The target is the HTH-type transcriptional repressor YvoA from Acidithrix, possibly a single domain of it.

Target sequence: MDHYFRAGSALINEAGYSYEKIKAYLLSEIEGGRLVTGSKIPSENELARQFGVVRMTVNRAITELVGEGIIYRIKGSGTYVSDGRFDTTLIEIAPISETVSKRGASHSAKVQTVRPFPASKVLARDFNLEEGAPLFTSEILHFSDSRPIQYEVRYVNPQVAPDYLLQDFERITPTEYLIAVAPIQRVEYVITAIVPTLHIANVLELVPHEPVLMLRRRTFAFGKVASLAELHHPSSRFEFSGVI

Starting minibinder: MSEIEKVLKEFEEKIKSGLPPKFKRYLEVLKDNTEEYGYDPKFVRTVMSIIYADLEKEERRRRR

Computed backbone of the complex, before any changes:
Amino acid sequence: MDHYFRAGSALINEAGYSYEKIKAYLLSEIEGGRLVTGSKIPSENELARQFGVVRMTVNRAITELVGEGIIYRIKGSGTYVSDGRFDTTLIEIAPISETVSKRGASHSAKVQTVRPFPASKVLARDFNLEEGAPLFTSEILHFSDSRPIQYEVRYVNPQVAPDYLLQDFERITPTEYLIAVAPIQRVEYVITAIVPTLHIANVLELVPHEPVLMLRRRTFAFGKVASLAELHHPSSRFEFSGVI
Amino acid sequence: MSEIEKVLKEFEEKIKSGLPPKFKRYLEVLKDNTEEYGYDPKFVRTVMSIIYADLEKEERRRRR
């Protein structure tokens, strides 16, 4: 008799906690340099023995890390550490200063705040940290020829960018800084149209009832979430575009 | 002396002639932000511990 059929939800709950430990172990080995780019990671059988779990639990952890682009499979050979390149990015990650310059305009920025921030329950989950763990947050208004074009709310993992609070973000954008200090391994993003808060409407100088194009972007580096940005754009003056 | 001031003084005492001046800038930033946002001492200590650990790593790299 196969026990998996009888205790599916119990096995799922148990596997959930166990597979997270396996993911954390592999990420730690990669960050610590013991598993370098292109090296082979331990087999699923070896990991199952090491963690005292069934192979399916290990397979879940590996499959998730593959989906995150941190490792990759070669059929018939094994699983290897990725070089950190993106496979499916639809939008080029470019600092807003570069976007403005390509339009032939002059970029400027006004920093409203840069400070430590205790992670809320939701942010802690987004960063895979505990509630109350330190993040760094910044709120920056970006201009194109003195017109507001982006309101940036960003959260940053201090372990990835410990000097974030000391940067002059009127001279360098957070995106430019983060690219320089943390090689990007993976990006997740969603673009939505939202009804702005009164604050966002005021700082972006929106016309009445103008929706905001909000880009929510989660960036991974060193095997962890490095940054979560909420980038708000006036829909009448900003569009996302690309050539395929 | 408030608990926040005690935490900040603890890390100020770790400033030696060999530590970069940016550690002092961080102490000033945290003091100002704590006054404005009311952070508790445990949170401030955790932030400063991360910064201090990073500074020690950079010091070791420069000596190689």
């Amino acid at each position: 008799m196969d026990h998996y059929f009888r205790a599916g939800s119990a096995l799922i709950n148990e596997a959930g906690y166990s597979y997270e430990k396996i993911k954390a172990y592999l990420l730690s080995e990669i960050e610590g340099g013991r598993l370098v780019t292109g090296s082979k990671i331990p087999s699923e059988n070896e990991l199952a023995r090491q963690f005292g779990v069934v192979r399916m639990t290990v397979n879940r952890a590996i499959t998730e890390l593959v989906g995150e682009g941190i490792i990759y499979r070669i059929k018939g050979s094994g699983t290897y550490v990725s070089d950190g390149r993106f496979d499916t990015t639809l939008i080029e990650i470019a600092p807003i200063s570069e976007t403005v310059s390509k339009r032939g305009a002059s970029h400027s920025a006004k920093v409203q705040t840069v400070r430590p921030f205790p992670a809320s329950k939701v942010l802690a989950r987004d960063f895979n940290l505990e509630e109350g763990a330190p993040l760094f947050t910044s709120e920056i208004l970006h201009f194109s020829d003195s017109r507001p074009i982006q309101y940036e709310v960003r959260y940053v993992n201090p372990q990835v960018a410990p000097d974030y609070l000391l940067q002059d973000f009127e001279r360098i954008t957070p995106t430019e800084y983060l690219i320089a200090v943390a090689p990007i391994q993976r990006v997740e993003y969603v673009i939505t149209a939202i009804v702005p808060t009164l604050h966002i409407a005021n700082v972006l100088e929106l016309v009445p009832h103008e929706p905001v194009l909000m880009l929510r972007r989660r960036t991974f580096a060193f095997g962890k979430v490095a940054s979560l940005a909420e980038l708000h754009h006036p829909s009448s003056r900003f569009e996302f575009s690309g050539v395929i | 002396m408030s608990e926040i001031e005690k935490v900040l003084k603890e890390f100020e005492e770790k400033i030696k002639s060999g530590l970069p001046p940016k550690f002092k800038r961080y102490l000033e930033v945290l003091k100002d932000n704590t006054e404005e946002y009311g952070y508790d001492p445990k949170f401030v200590r955790t932030v400063m511990s991360i910064i201090y650990a990073d500074l020690e790593k950079e010091e070791r790299r420069r000596r190689r």

Every structure and every mutation's effect described here is inferred from computational prediction, not measured.

## Position 54

Binder Asp54, on helix 3, touches target Pro162 and lies near the like-charged Asp163. Does Asp54→His raise predicted binding over the incumbent, for now the starting design?

It doesn't; predicted binding is flat. Histidine keeps the Pro162 contact, and removing the repulsion apparently gains little by itself.

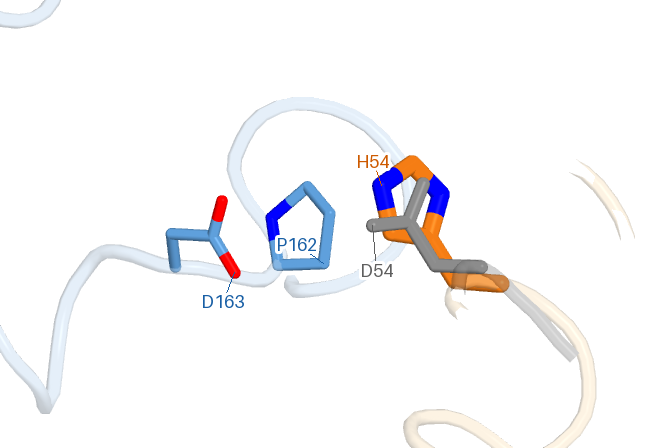
Asp54→His beside target Pro162 and Asp163, with the old side chain gray, the new one orange and target residues blue. These views use one predicted model apiece and draw its polar contacts as dashes; the discussion ignores those that don't recur across predictions.

## Positions 33 and 43

Binder Asn33, on helix 2, touches target Pro116, while Phe43, on helix 3, nestles against Pro116, Phe117, Pro118 and Pro134. What happens to predicted affinity with Asn33→Glu/Phe43→Tyr?

It falls sharply, and the binder has no reliable placement. A charge or a hydroxyl may suit this nonpolar patch poorly, but neither mutation can be blamed individually.

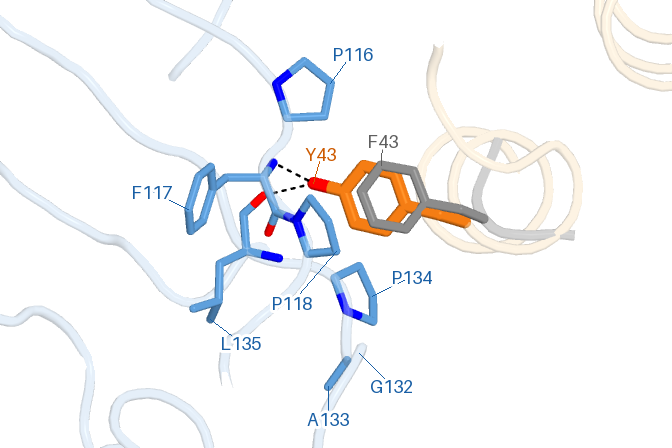
Phe43→Tyr amid target Pro116, Phe117, Pro118 and Pro134.

## Position 64

Arg64, the binder's last residue, makes no lasting target contact. In your view, should Arg64→Gln make the binder stick better?

No, modelled binding stays roughly where it was. Glutamine doesn't engage the target either.

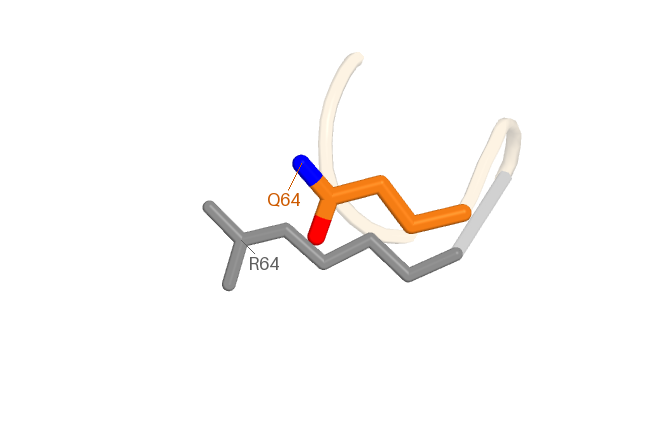
Arg64→Gln, with no target residue near enough to draw.

## Positions 26 and 50

Binder Tyr26, on helix 2, hydrogen-bonds to the target's Pro162 backbone and touches Asp163, Leu165 and Leu166. Ile50, on helix 3, rests against Pro134 and Pro158. Is Tyr26→Met/Ile50→Glu a predicted gain-of-binding variant?

No, it loses heavily. Met26 keeps only the leucines, Glu50 disengages, and binder Asn33 and Asp54 lose their contacts. The missing tyrosine and the charge beside the prolines could both contribute.

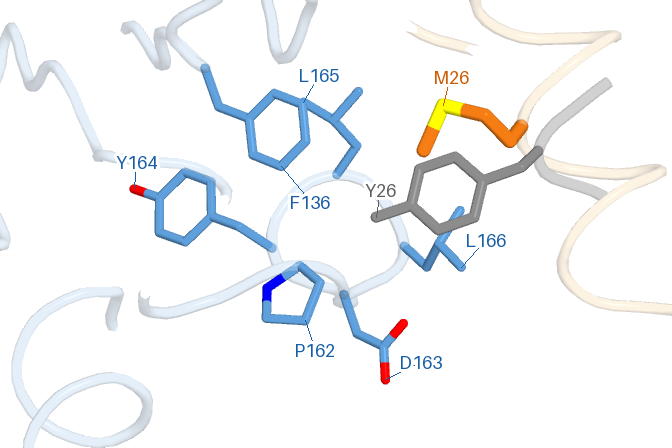
Tyr26→Met near target Phe136, Pro162, Asp163, Leu165 and Leu166.

## Positions 39 and 43

Binder Tyr39, in the loop between helices 2 and 3, leans on target Pro116 and hydrogen-bonds to its backbone and to Arg115. Phe43 covers the adjoining proline patch. Where does Tyr39→Trp/Phe43→Ile land relative to the incumbent?

Far below it in predicted binding, with no dependable docking. Both replacements are hydrophobic, which suggests that shape or the tyrosine hydroxyl matters too.

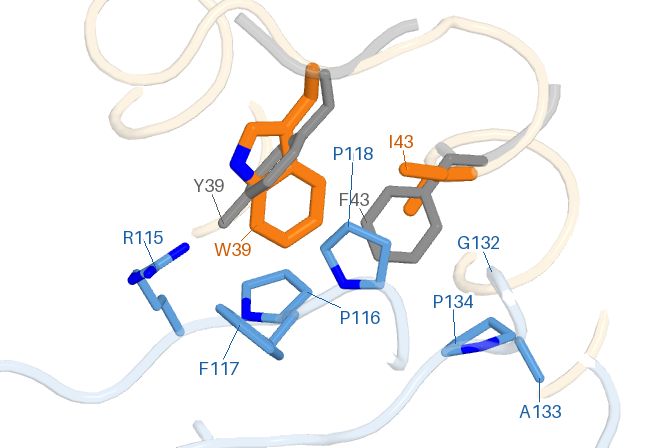
Tyr39→Trp/Phe43→Ile, overlaid on the incumbent's pose, near target Arg115, Pro116, Phe117, Pro118 and Pro134.

## Position 31

Binder Lys31, on helix 2, has no stable target contact. Does Lys31→Arg raise predicted binding?

It doesn't; the prediction is flat. Arginine preserves the charge and stays off the target. Binder Arg25 loses its hydrogen bond to the target's Leu166 backbone, at no evident cost.

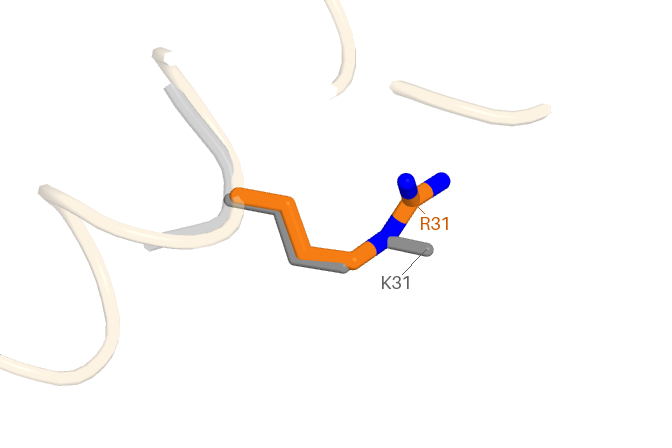
Lys31→Arg, with no target residue within drawing range.

## Position 37

Binder Tyr37, on helix 2, lies against target Arg115. What does Tyr37→His do to predicted affinity?

It holds steady. Histidine keeps the contact, so a smaller ring seems sufficient.

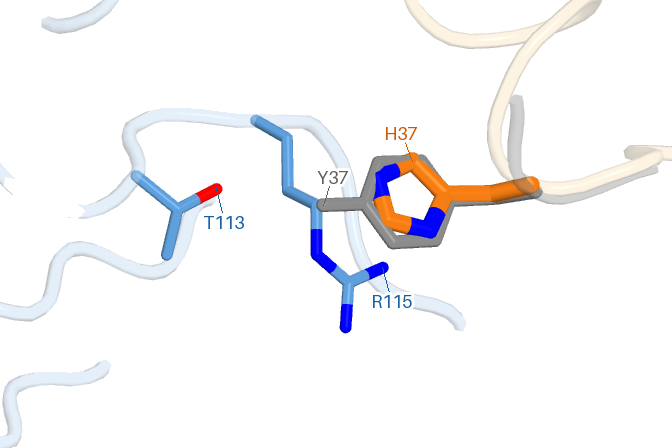
Tyr37→His beside target Thr113 and Arg115.

## Positions 37 and 43

Binder Tyr37 meets target Arg115, and Phe43 meets the prolines around Phe117. Would you expect Tyr37→Asp/Phe43→Asp to stick better?

No, predicted binding is much worse, and the binder's position becomes uncertain. Aspartate might complement Arg115, but a charge on the proline patch is probably costly. Phe43 is the common suspect in the three designs that fail to dock, though never mutated alone.

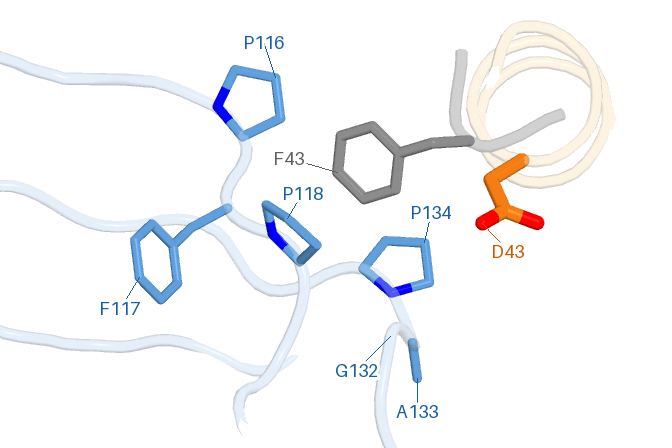
Phe43→Asp, overlaid on the incumbent's pose, among target Pro116, Phe117, Pro118 and Pro134.

## Positions 25 and 46

Binder Arg25, on helix 2, touches target Leu166 and hydrogen-bonds to its backbone. Thr46, on helix 3, touches Pro134. Should Arg25→Ile/Thr46→Trp count as a predicted gain of binding?

No, it is a loss. Ile25 touches Leu166 without the hydrogen bond, Trp46 spreads over Glu130, Ala133 and Pro134, and binder Leu30 leaves Pro116. Tryptophan's bulk may displace the binder, though either mutation could be responsible.

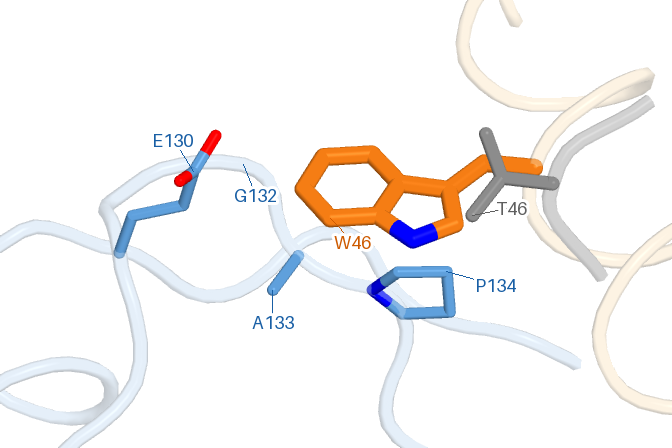
Thr46→Trp near target Glu130, Gly132, Ala133 and Pro134.

## Position 50

Binder Ile50 spans target Pro134 and Pro158. Where does Ile50→Lys rank against the incumbent?

Below it in predicted binding. Lysine holds neither proline, binder Asn33 and Asp54 lose their grip, and Tyr39's hydrogen bond to Arg115 disappears. Together with the earlier glutamate, this suggests the site disfavors either charge.

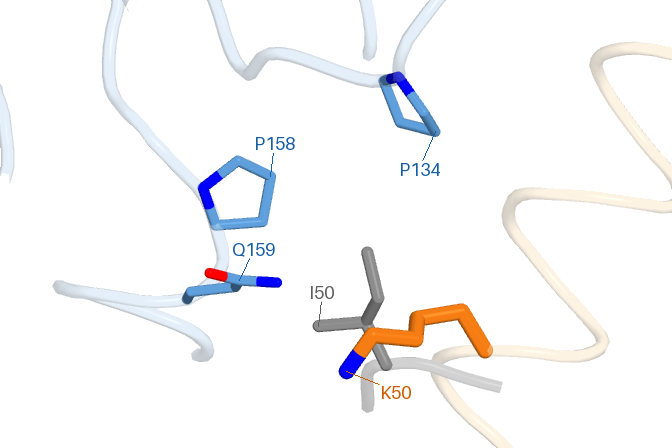
Ile50→Lys near target Pro134, Pro158 and Gln159.

## Position 46

Binder Thr46 sits against target Pro134. Does Thr46→Ala raise predicted binding?

It does, and this design becomes the incumbent. Alanine keeps the same contact, so the contacts don't explain the gain. It may fit more easily against the proline, and it generally favors helices more than threonine does.

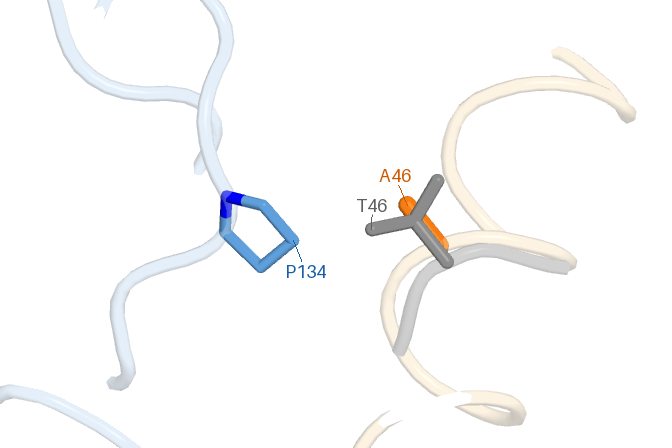
Thr46→Ala beside target Pro134.

## Positions 51 and 54

Binder Ile51, on helix 3, has no consistent target contact in the incumbent, while Asp54 still touches Pro162 near Asp163. What happens to predicted affinity with Ile51→Tyr/Asp54→His?

It rises, and both mutations join Ala46 in the new incumbent. Tyr51 reaches Pro162 and Asp163, and both new side chains hydrogen-bond to Asp163, although Tyr26 loses its backbone hydrogen bonds there. Donors plausibly suit this acidic spot. His54 alone was neutral earlier, pointing to Tyr51 or the combination.

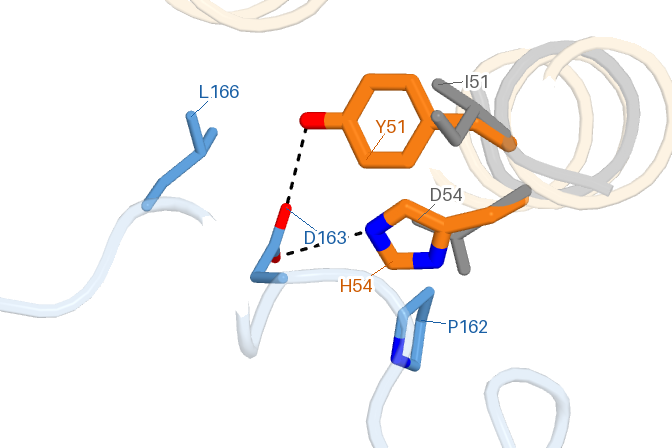
Ile51→Tyr/Asp54→His near target Pro162, Asp163 and Leu166.

## Position 39

Binder Tyr39 rests on target Pro116, hydrogen-bonding to its backbone and to Arg115. Do you think Tyr39→Lys makes the binder stick better?

No, modelled binding is far worse. Lysine makes no lasting contact, and binder Glu36 replaces Tyr37 against Arg115. Like tryptophan before it, lysine lacks tyrosine's ring-and-hydroxyl combination, and it may also repel Arg115.

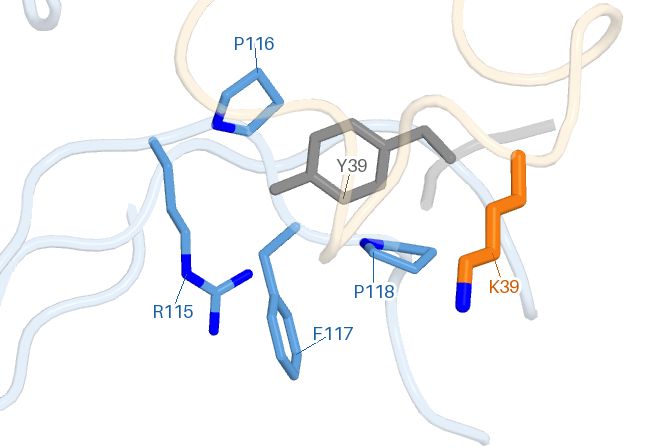
Tyr39→Lys near target Arg115, Pro116, Phe117 and Pro118.

## Positions 37 and 46

Binder Tyr37 contacts target Arg115, and Ala46 contacts Pro134. Is Tyr37→Trp/Ala46→Gly a predicted gain-of-binding variant?

No, it is neutral, and the incumbent stays. Trp37 keeps Arg115, while Gly46 only grazes Pro134. Unless the effects cancel, position 37 seems to accept various rings and position 46 to need little bulk.

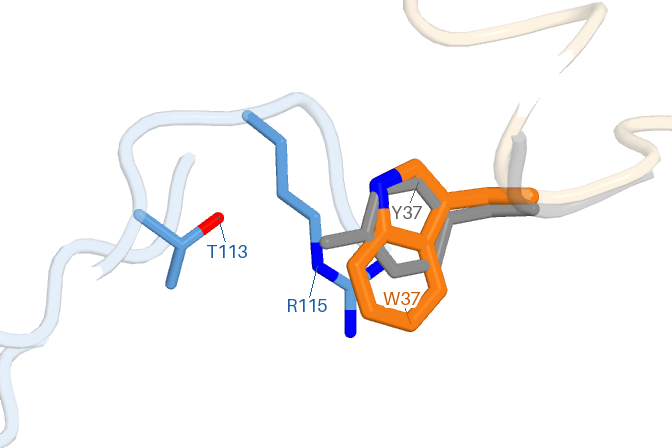
Tyr37→Trp beside target Thr113 and Arg115.

## Position 55

Binder Leu55, on helix 3, makes no stable target contact. Where does Leu55→Val land relative to the incumbent?

Above it in predicted binding, so Val55 is carried forward. Valine doesn't engage the target either, and His54 loses its hydrogen bond to Asp163, so the contacts leave this gain unexplained.

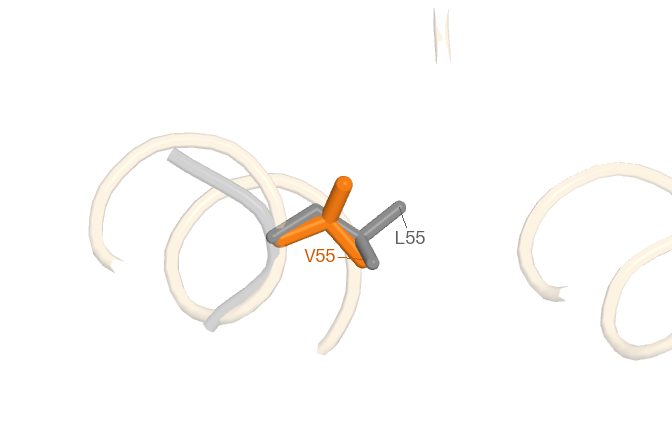
Leu55→Val, with no target residue close enough to show.

## Position 64 again

Binder Arg64 remains out of steady contact with the target. Does Arg64→Gln raise predicted binding in the current incumbent?

It doesn't; the prediction is again flat, and glutamine remains unengaged.

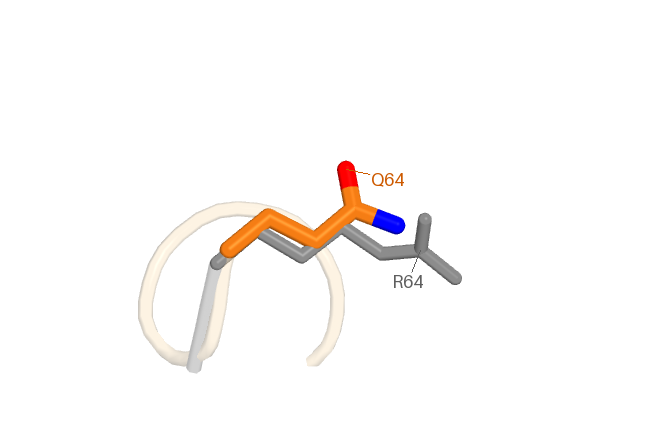
Arg64→Gln, with no target residue near enough to appear.

## Positions 30 and 62

Binder Leu30, on helix 2, just brushes target Pro116, and Arg62, on helix 3, has no lasting contact. How does predicted affinity respond to Leu30→Met/Arg62→Glu?

It holds steady, so neither mutation is kept. Met30 settles against Pro116, while Glu62 stays unengaged. Binder Ile50 gains Gln159 and His54 bonds to Asp163 again, but Val47 leaves Pro116, so the changes may offset one another.

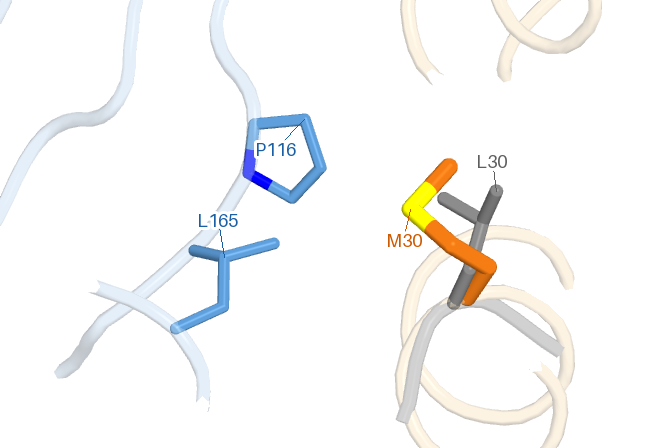
Leu30→Met near target Pro116 and Leu165, with the old binder overlaid on the new pose.

## Position 25

Binder Arg25 now simply lies against target Leu166. Would you expect Arg25→Phe to stick better?

No, predicted binding is much worse. Phenylalanine still touches Leu166, but binder Tyr26 trades Leu165 for a hydrogen bond to Asp163, Tyr51 shifts from Pro162 to Phe136, and Tyr37 loses a hydrogen bond to Thr113. Given the earlier Ile25 design, a stiffer, purely hydrophobic residue here may unsettle the wider interface.

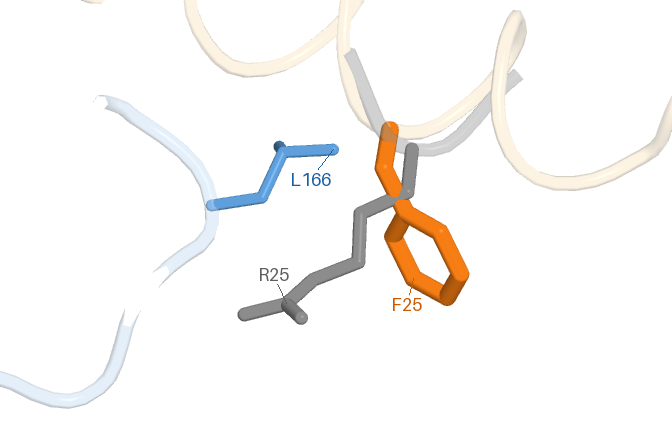
Arg25→Phe beside target Leu166.

## What the predictions favor

The best design carries Thr46→Ala/Ile51→Tyr/Asp54→His/Leu55→Val. Its predicted binding is far better than the starting design's, and its interface is modelled with confidence.

Final sequence: MSEIEKVLKEFEEKIKSGLPPKFKRYLEVLKDNTEEYGYDPKFVRAVMSIYYAHVEKEERRRRR

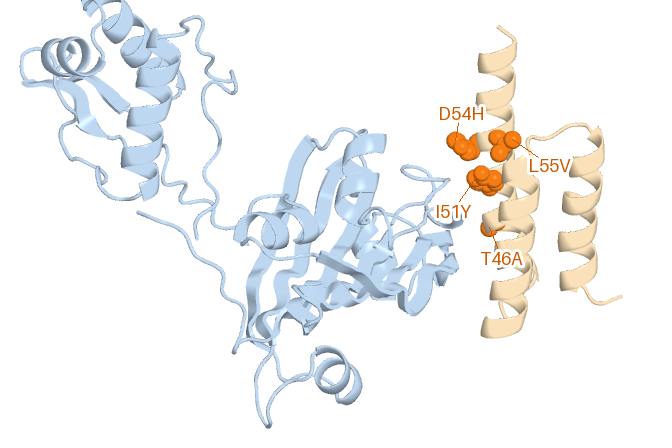
The final complex, with the target pale blue, the binder pale orange and side chains that differ from the start as orange spheres.

The predictions favor nonpolar cover for the target's prolines: binder Phe43 over Pro116, Pro118 and Pro134, Val47 alongside, Ile50 against Pro134 and Pro158, and a small residue such as alanine at 46. At target Arg115, they favor binder Tyr39 with its hydrogen bonds and a ring at 37.

Around target Pro162 and Asp163, they favor binder Tyr51 and His54 together, with Lys22 forming a salt bridge to Asp163. Binder Tyr26 and Arg25 cover the neighboring target Leu165 and Leu166 patch. Val55 helps for unclear reasons, while binder positions 31, 62 and 64 seem to matter little.

They argue against charge at binder position 50, lysine at 39 and phenylalanine at 25. On the weaker evidence of paired mutations, they also discourage bulk at 46 and replacing Phe43 or Tyr26.